# Fitting an antibody to the helices of MobC

A helical surface that mixes charged, polar and greasy side chains poses a chemical problem: a binder must cover the nonpolar patches without stranding polar groups away from water or a partner. Here the target is the bacterial plasmid mobilization relaxosome protein MobC, and the binder is an antibody Fv.

Target sequence: MSNVKPANERQVKRINFRLDQTEYTKLKLSAETYGLTVSNYAKKLALNSKLQQPYFDHTATKELLLELSRQGTNLNQVARQLNQQPEMPQTAQLLAALQATREEYRKLWQQLQK

Starting design: VH: QVQLQESGPGLVKPSETLSLTCTVSGFLISFYDWHWVRQAPGKGLEWLGVIYHSGKTEYNTPFTSRLTISVDTSKNQFSLKLSSVTAADTAVYYCARENFPFFDHWGQGTLVTVSS VL: EIVLTQSPDFQSVTPKEKVTITCRASQSVVLIVHWYQQKPDQSPKLLIKHDNTLESGIPSRFSGSGSGTDFTLTINSLEAEDAATYYCQQFSVTKWTFGQGTKLEIK

Predicted structure:
């Protein structure tokens, strides 16, 4: 029997992915900066990453927060029109729906900033 | 047009409770969220807290033990009580309406002096 | 807790000049900043909302921008009536925070 490690300690699985020349050069230079081979650098990043699963990057988060703010302003414009027409049917129901919507926007805002 | 007006005593003794009322006209108070902000003489703006349309409140951390904000929908008013005041609480107090998430209307402000 | 730090605290300015006020957040959280103008003995007044949107009735010489945690208010051709204190403001989580203010005076 050859000298082998137990099955759960052997490095027998491979992951392969293809890179164009620009991608490979960037990865190689990064690995060299840390004194690692390309394979070990990539493995170390993949296994040691403490990725919080990002909901969105900062640019997308900013765009979403801006849109929530704009929609909140639109809700207030609608509420102002409803207040100028208190005799209109369903005014109270519409105002309550606008309030509930704004409360949901505040909750989403808080989640997007986590 | 929405208008906000602060009212209350301009002089409060140390250790007593500062009490102010903001009267809102031109809009029903139950729809928006309402804030108190203060400004000590020669200093910047300091956010104190909010009462949401739901009746829930949030207070700035230094004030959580001393501040109470409440609403009286029948009078279209909301109020501030700040207990155990000291000279450091001398300021102009503003009420403000939040148009999620910024403040689009402000009262004229009322100076409250804390002095013996 | 997020602290907004404005620069400068005070500036003496000449009419017709361009003035830039900065607001920097203490943490790298995505923020939206609003700007208020407070003239002497008056209440604050909303000037710019959503980083760069002028409130109705505000002159076009005012503009705003934001990038990361840095935000600016610009007055492109200052007028004497612009002598005031300017505050940035943000909302995050359950707190509203103001910058310490920037006072502009006319020479």
């Amino acid at each position: 029997m050859s000298n082998v490690k137990p099955a759960n300690e052997r490095q027998v699985k491979r992951i392969n992915f293809r890179l164009d020349q620009t991608e490979y050069t960037k990865l190689k230079l990064s690995a060299e900066t840390y004194g690692l081979t390309v394979s070990n650098y990539a493995k170390k990043l993949a296994l040691n990453s403490k990725l919080q699963q990002p909901y969105f990057d900062h640019t997308a988060t900013k765009e979403l927060l801006l849109e929530l703010s704009r929609q909140g302003t639109n809700l207030n414009q609608v509420a102002r029109q409803l207040n100028q027409q208190p005799e209109m049917p369903q005014t109270a129901q519409l105002l309550a729906a606008l309030q509930a919507t704004r409360e949901e926007y505040r909750k989403l805002w808080q989640q997007l900033q986590k | 047009q929405v208008q906000l007006q602060e009212s209350g005593p301009g002089l409060v003794k140390p250790s007593e409770t500062l009490s102010l009322t903001c009267t809102v006209s031109g809009f029903l108070i139950s729809f928006y969220d309402w804030h108190w902000v203060r400004q000590a003489p020669g200093k910047g703006l300091e956010w104190l807290g909010v009462i949401y349309h739901s009746g829930k409140t949030e207070y700035n951390t230094p004030f959580t033990s001393r501040l109470t904000i409440s609403v009286d929908t029948s009078k279209n008013q909301f109020s501030l009580k700040l207990s155990s005041v000291t000279a450091a609480d001398t300021a102009v107090y503003y009420c403000a309406r939040e148009n999620f998430p910024f403040f689009d209307h402000w009262g004229q402000g009322t100076l409250v002096t804390v002095s013996s | 807790e997020i602290v907004l730090t404005q620069s400068p605290d005070f500036q003496s300015v000449t009419p017709k000049e361009k003035v830039t006020i900065t607001c920097r957040a203490s943490q790298s959280v995505v923020l939206i900043v609003h700007w208020y103008q407070q003239k002497p003995d008056q209440s604050p007044k909303l000037l710019i909302k959503h980083d760069n949107t002028l409130e109705s009735g505000i002159p076009s010489r005012f503009s705003g921008s934001g990038s990361g945690t840095d935000f600016t208010l610009t007055i492109n051709s200052l007028e004497a009536e612009d002598a005031a204190t300017y505050y940035c403001q943000q909302f995050s989580v359950t707190k509203w925070t103001f910058g310490q203010g920037t006072k502009l005076e006319i020479k």

All structures and outcomes below are computed from models of the interface, not measured. Numbering runs sequentially along each chain and follows no antibody convention. Each candidate is built on, and compared with, the incumbent, the best design so far.

## 1. Light-chain p.Ile32Tyr

Q: What does an aromatic ring do at this CDR-L1 position?

A: With p.Ile32Tyr, predicted affinity is lower. The isoleucine nestles against target Lys62, Leu65, Leu66 and Trp109. Tyrosine may be too bulky, but the candidate cannot be placed reliably, so its contacts are unknown. Isoleucine stays.

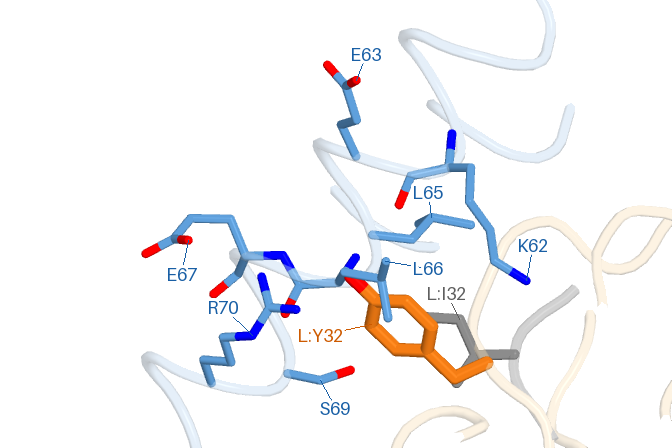
Light-chain p.Ile32Tyr overlaid on the earlier pose, with the old side chain gray, the new one orange and target residues, including Lys62, Leu65 and Leu66, blue. Each close-up shows one of several predicted models, with close polar atoms joined by dashes; the description keeps to bonds found in a majority of the models.

## 2. Heavy-chain p.Tyr32Asn

Q: How does a small amide compare with a ring in CDR-H1?

A: Predicted affinity is about the same with p.Tyr32Asn. Packing against target Asn76 becomes a hydrogen bond, while heavy-chain Phe31 loses its backbone hydrogen bond to target Arg102. These changes may cancel, and the incumbent stands.

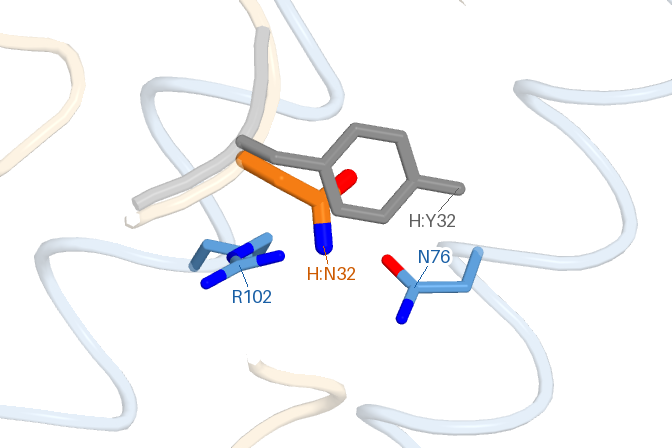
Heavy-chain p.Tyr32Asn beside target Asn76 and Arg102.

## 3. Light-chain p.Phe91Tyr

Q: What follows from adding a hydroxyl to this CDR-L3 ring?

A: The p.Phe91Tyr candidate has higher predicted affinity and becomes the incumbent. The ring still lies against target Trp109, and tyrosine adds a hydrogen bond to Gln110, plausibly suiting a polar rim beside an aromatic patch. Elsewhere, heavy-chain His53 gains packing and a hydrogen bond with target Glu103, while light-chain Val93 loses backbone hydrogen bonds to target Gln110 and Gln113.

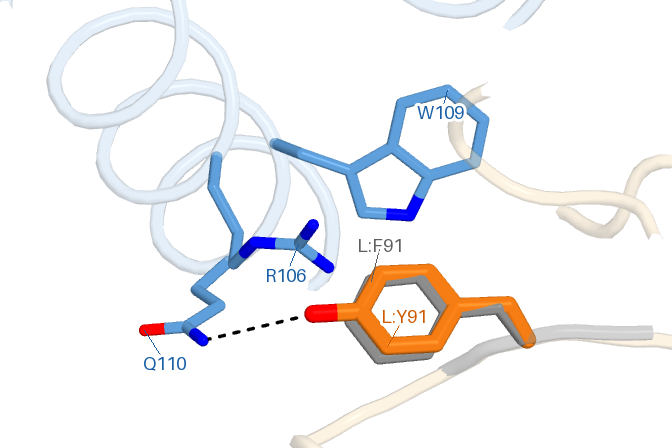
Light-chain p.Phe91Tyr with target Arg106, Trp109 and Gln110.

## 4. Heavy-chain p.Phe100Val

Q: How does a smaller hydrophobic residue fare in CDR-H3?

A: Predicted affinity is lower for p.Phe100Val, so phenylalanine remains. Its ring rests on target Arg106 and Trp109, a span valine probably cannot cover. No trustworthy model of the new arrangement is available to confirm this.

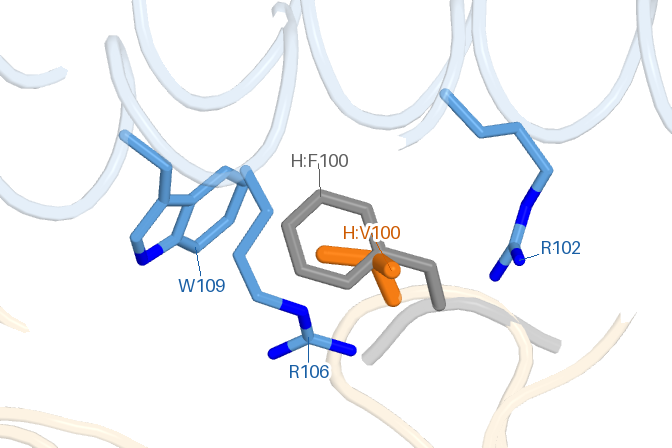
Heavy-chain p.Phe100Val near target Arg102, Arg106 and Trp109.

## 5. Light-chain p.Val93Ile

Q: What does an extra carbon do in CDR-L3?

A: The edit p.Val93Ile leaves predicted affinity essentially unchanged. Both residues only graze target Gln113, suggesting that the added carbon has little to cover. Light-chain His50 loses its packing against target Leu66. Valine stays.

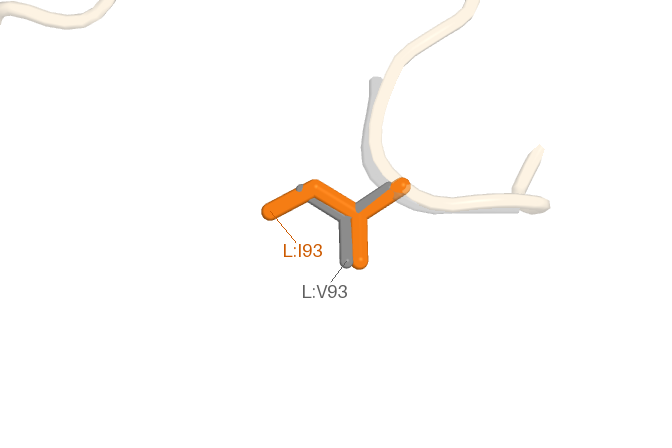
Light-chain p.Val93Ile, with no target residue near enough to draw.

## 6. Heavy-chain p.Ser54Phe

Q: What happens when a CDR-H2 serine becomes aromatic?

A: Predicted affinity holds about level with p.Ser54Phe, and the edit is not kept. Phenylalanine leans on target Glu103, which serine only brushes. Heavy-chain His53 trades its hydrogen bond to that glutamate for one to the backbone of target Gln99. Extra packing nearby brings no evident net benefit.

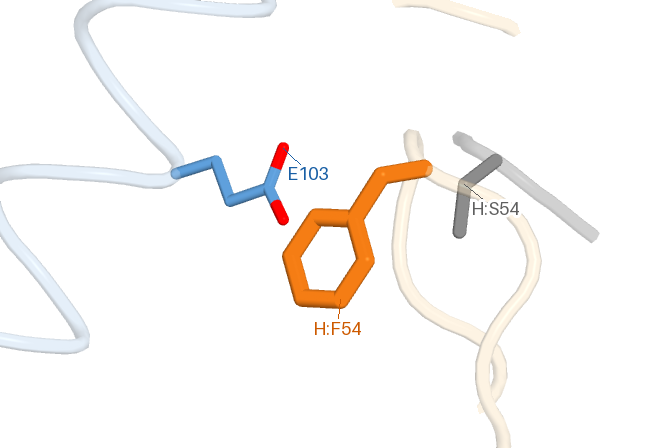
Heavy-chain p.Ser54Phe beside target Glu103.

## 7. Heavy-chain p.Phe27Glu

Q: How does an acid fare in place of this CDR-H1 ring?

A: Predicted affinity is higher with p.Phe27Glu, which is carried forward. Phenylalanine touches target Ala79, Arg80 and Asn83, whereas glutamate makes no consistent contact, so its own contacts do not explain the gain. Elsewhere, hydrogen bonds form from the heavy-chain Phe31 backbone to target Gln99 and from light-chain Ser92 to target Gln113, while light-chain Tyr91 loses its bond to target Gln110.

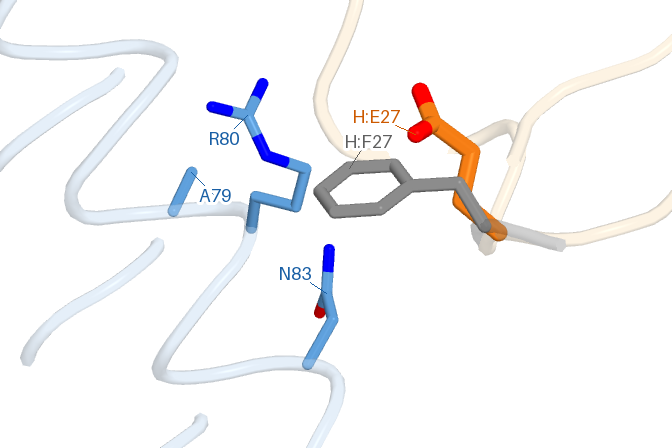
Heavy-chain p.Phe27Glu with target Ala79, Arg80 and Asn83.

## 8. Heavy-chain p.His53Phe

Q: What comes of making this CDR-H2 ring nonpolar?

A: Here p.His53Phe gives lower predicted affinity, and the incumbent stands. Both rings sit against target Gln99 and Glu103, but phenylalanine cannot keep histidine's hydrogen bond to Glu103, a likely cost. Heavy-chain Phe31 also loses its backbone bond to target Gln99, though it gains contact with Leu75.

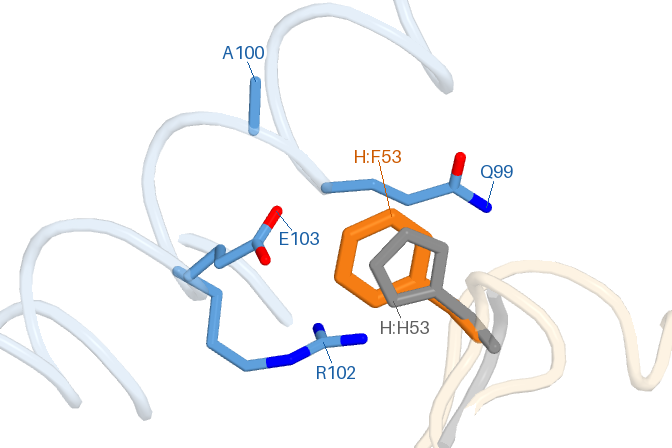
Heavy-chain p.His53Phe near target Gln99, Arg102 and Glu103.

## 9. Heavy-chain p.Phe31Gly

Q: What happens when this CDR-H1 side chain is removed?

A: With p.Phe31Gly, predicted affinity is higher, making a new incumbent. Phenylalanine contacts target Asn76, Ala79, Leu95, Leu98, Gln99 and Arg102; glycine keeps only a backbone hydrogen bond to Arg102. However, heavy-chain Glu27 now reaches target Arg80, and heavy-chain Leu28 gains packing and a backbone hydrogen bond with target Asn83. Glycine may let the loop settle differently. Heavy-chain Ser30 loses its bond to target Gln99, and heavy-chain His53 leaves target Glu103.

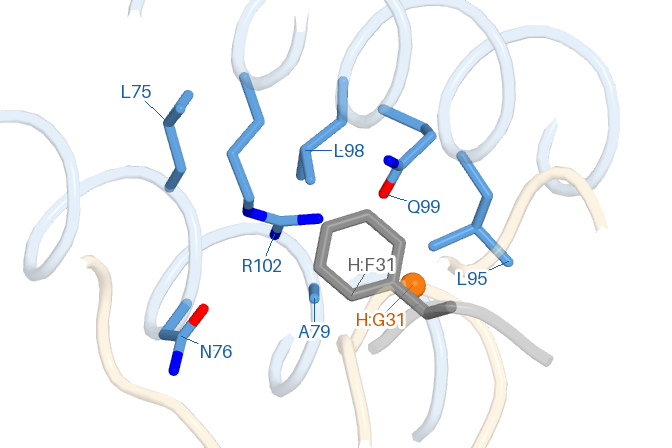
Heavy-chain p.Phe31Gly among target Asn76, Ala79, Leu95, Leu98, Gln99 and Arg102.

## 10. Heavy-chain p.Tyr32Asp and p.Glu98Ser

Q: What if CDR-H1 gains an acid while CDR-H3 gives one up?

A: Together, p.Tyr32Asp and p.Glu98Ser give far lower predicted affinity, and neither is kept. Aspartate forms a salt bridge with target Arg80, replacing tyrosine's packing on Asn76 and Ala79 and its hydrogen bond to the Arg80 backbone. Serine's backbone bonds to target Arg80 instead of Asn76, and glutamate's salt bridge to Arg106 disappears. That arginine also loses heavy-chain Asp33 and lies near positively charged heavy-chain Lys56. Poor charge pairing is a plausible cause, but neither edit is isolated.

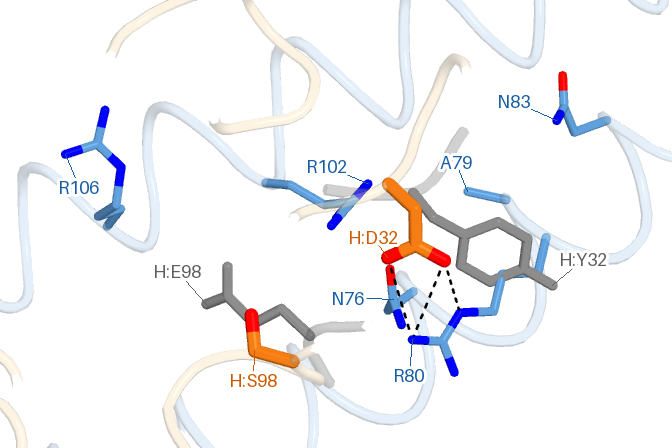
Heavy-chain p.Tyr32Asp and p.Glu98Ser with target Asn76, Ala79, Arg80 and Arg106.

## 11. Light-chain p.Ser92Tyr

Q: How does a larger hydroxyl-bearing residue fare in CDR-L3?

A: Predicted affinity is much lower with p.Ser92Tyr, so serine stays. Its hydrogen bond to target Gln113 gives way to packing. Despite new hydrogen bonds elsewhere, the heavy chain loses contacts with target Ala79, Asn83 and Leu95, suggesting that the bulky ring shifts the binder.

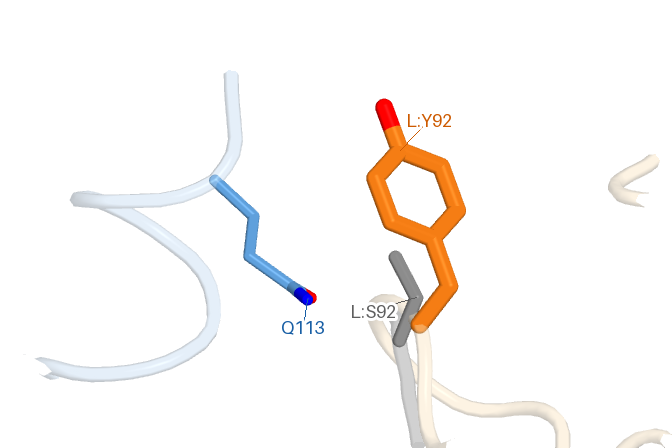
Light-chain p.Ser92Tyr beside target Gln113.

## 12. Heavy-chain p.His53Phe and light-chain p.Ser92Asn

Q: What results from pairing a nonpolar CDR-H2 ring with a CDR-L3 amide?

A: Combining p.His53Phe and p.Ser92Asn yields higher predicted affinity, and both are carried forward. Asparagine keeps the hydrogen bond to target Gln113 and adds packing. Phenylalanine, like histidine, rests on target Leu95 and Gln99. Unlike in candidate 8, there is no bond to target Glu103 to lose, which may make the ring acceptable. Neither edit can be credited alone.

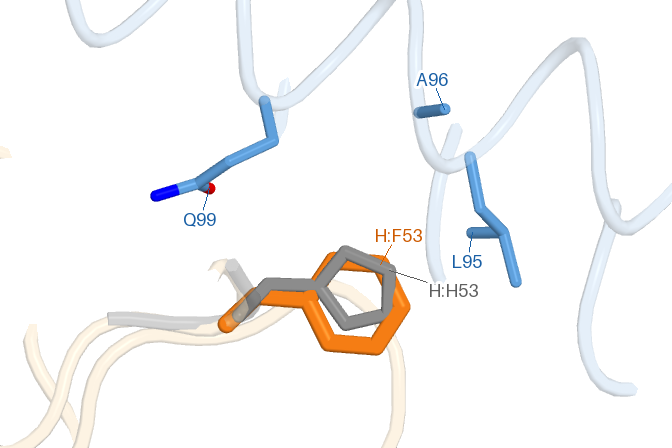
Heavy-chain p.His53Phe with target Leu95, Ala96 and Gln99.

## 13. Light-chain p.Val29Pro

Q: What does proline do at this CDR-L1 position?

A: Predicted affinity scarcely moves with p.Val29Pro. Valine's contact with target Gln113 fades, as does that of light-chain His50 with target Arg70, suggesting that neither is essential. The incumbent remains.

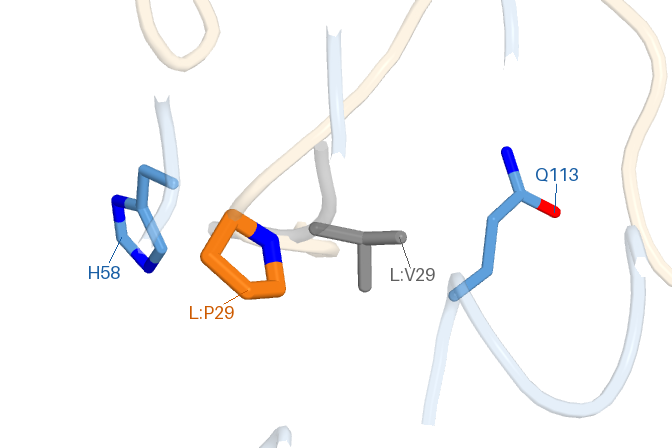
Light-chain p.Val29Pro near target His58 and Gln113.

## 14. Light-chain p.Val93Thr

Q: How does a polar residue of similar shape compare in CDR-L3?

A: For p.Val93Thr, predicted affinity is about equal, and valine stays. Valine now rests against target Gln110, while threonine only skims Gln110 and Gln113. As with isoleucine, the result suggests a tolerant edge position.

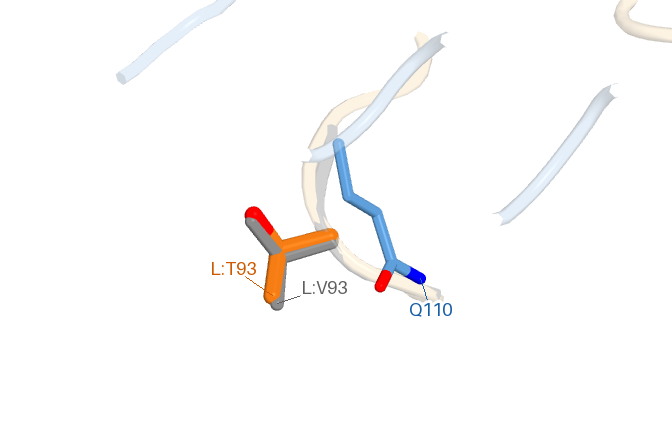
Light-chain p.Val93Thr beside target Gln110.

## 15. Heavy-chain p.Phe100His

Q: What does a polar ring do in CDR-H3?

A: The p.Phe100His candidate has far lower predicted affinity and is set aside. Phenylalanine fits among target Leu68, Tyr105, Arg106 and Trp109. Histidine retains only Trp109 and adds a backbone hydrogen bond to target Ser69, while heavy-chain Tyr32 and Asp33 lose contacts. Taken with valine, this points to a need for both size and hydrophobicity.

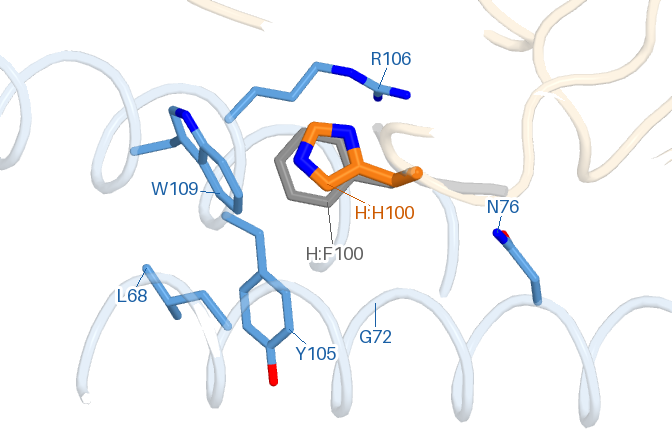
Heavy-chain p.Phe100His among target Leu68, Tyr105, Arg106 and Trp109.

## The final design and what MobC wants

Candidate 12 is the overall best, with far higher predicted affinity than the start and a confidently modelled interface. It carries heavy-chain p.Phe27Glu, p.Phe31Gly and p.His53Phe, plus light-chain p.Phe91Tyr and p.Ser92Asn.

Final design: VH: QVQLQESGPGLVKPSETLSLTCTVSGELISGYDWHWVRQAPGKGLEWLGVIYFSGKTEYNTPFTSRLTISVDTSKNQFSLKLSSVTAADTAVYYCARENFPFFDHWGQGTLVTVSS VL: EIVLTQSPDFQSVTPKEKVTITCRASQSVVLIVHWYQQKPDQSPKLLIKHDNTLESGIPSRFSGSGSGTDFTLTINSLEAEDAATYYCQQYNVTKWTFGQGTKLEIK

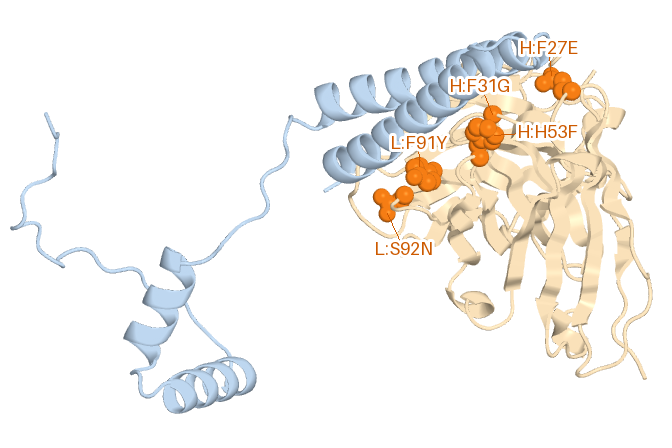
The final complex, with the target pale blue, the binder pale orange and side chains that differ from the start as orange spheres.

The predictions favor a hydrophobic core around target Trp109: a large nonpolar ring at heavy-chain 100, a compact aliphatic residue at light-chain 32 and tyrosine at light-chain 91. Around it, acids meet the target's positive charges. In the final model, heavy-chain Asp33 pairs with target Arg102 and Arg106, heavy-chain Glu98 with target Arg106, heavy-chain Glu27 with target Arg80, and light-chain Asp51 with target Lys62.

They also favor glycine at heavy-chain 31 and a modestly sized hydrogen-bonding residue at light-chain 92, facing target Gln113. The choice of ring at heavy-chain 53 appears to depend on its surroundings. They disfavor tyrosine at light-chain 32 or 92, smaller or more polar residues at heavy-chain 100, and combinations that strip target Arg106 of its acidic partners.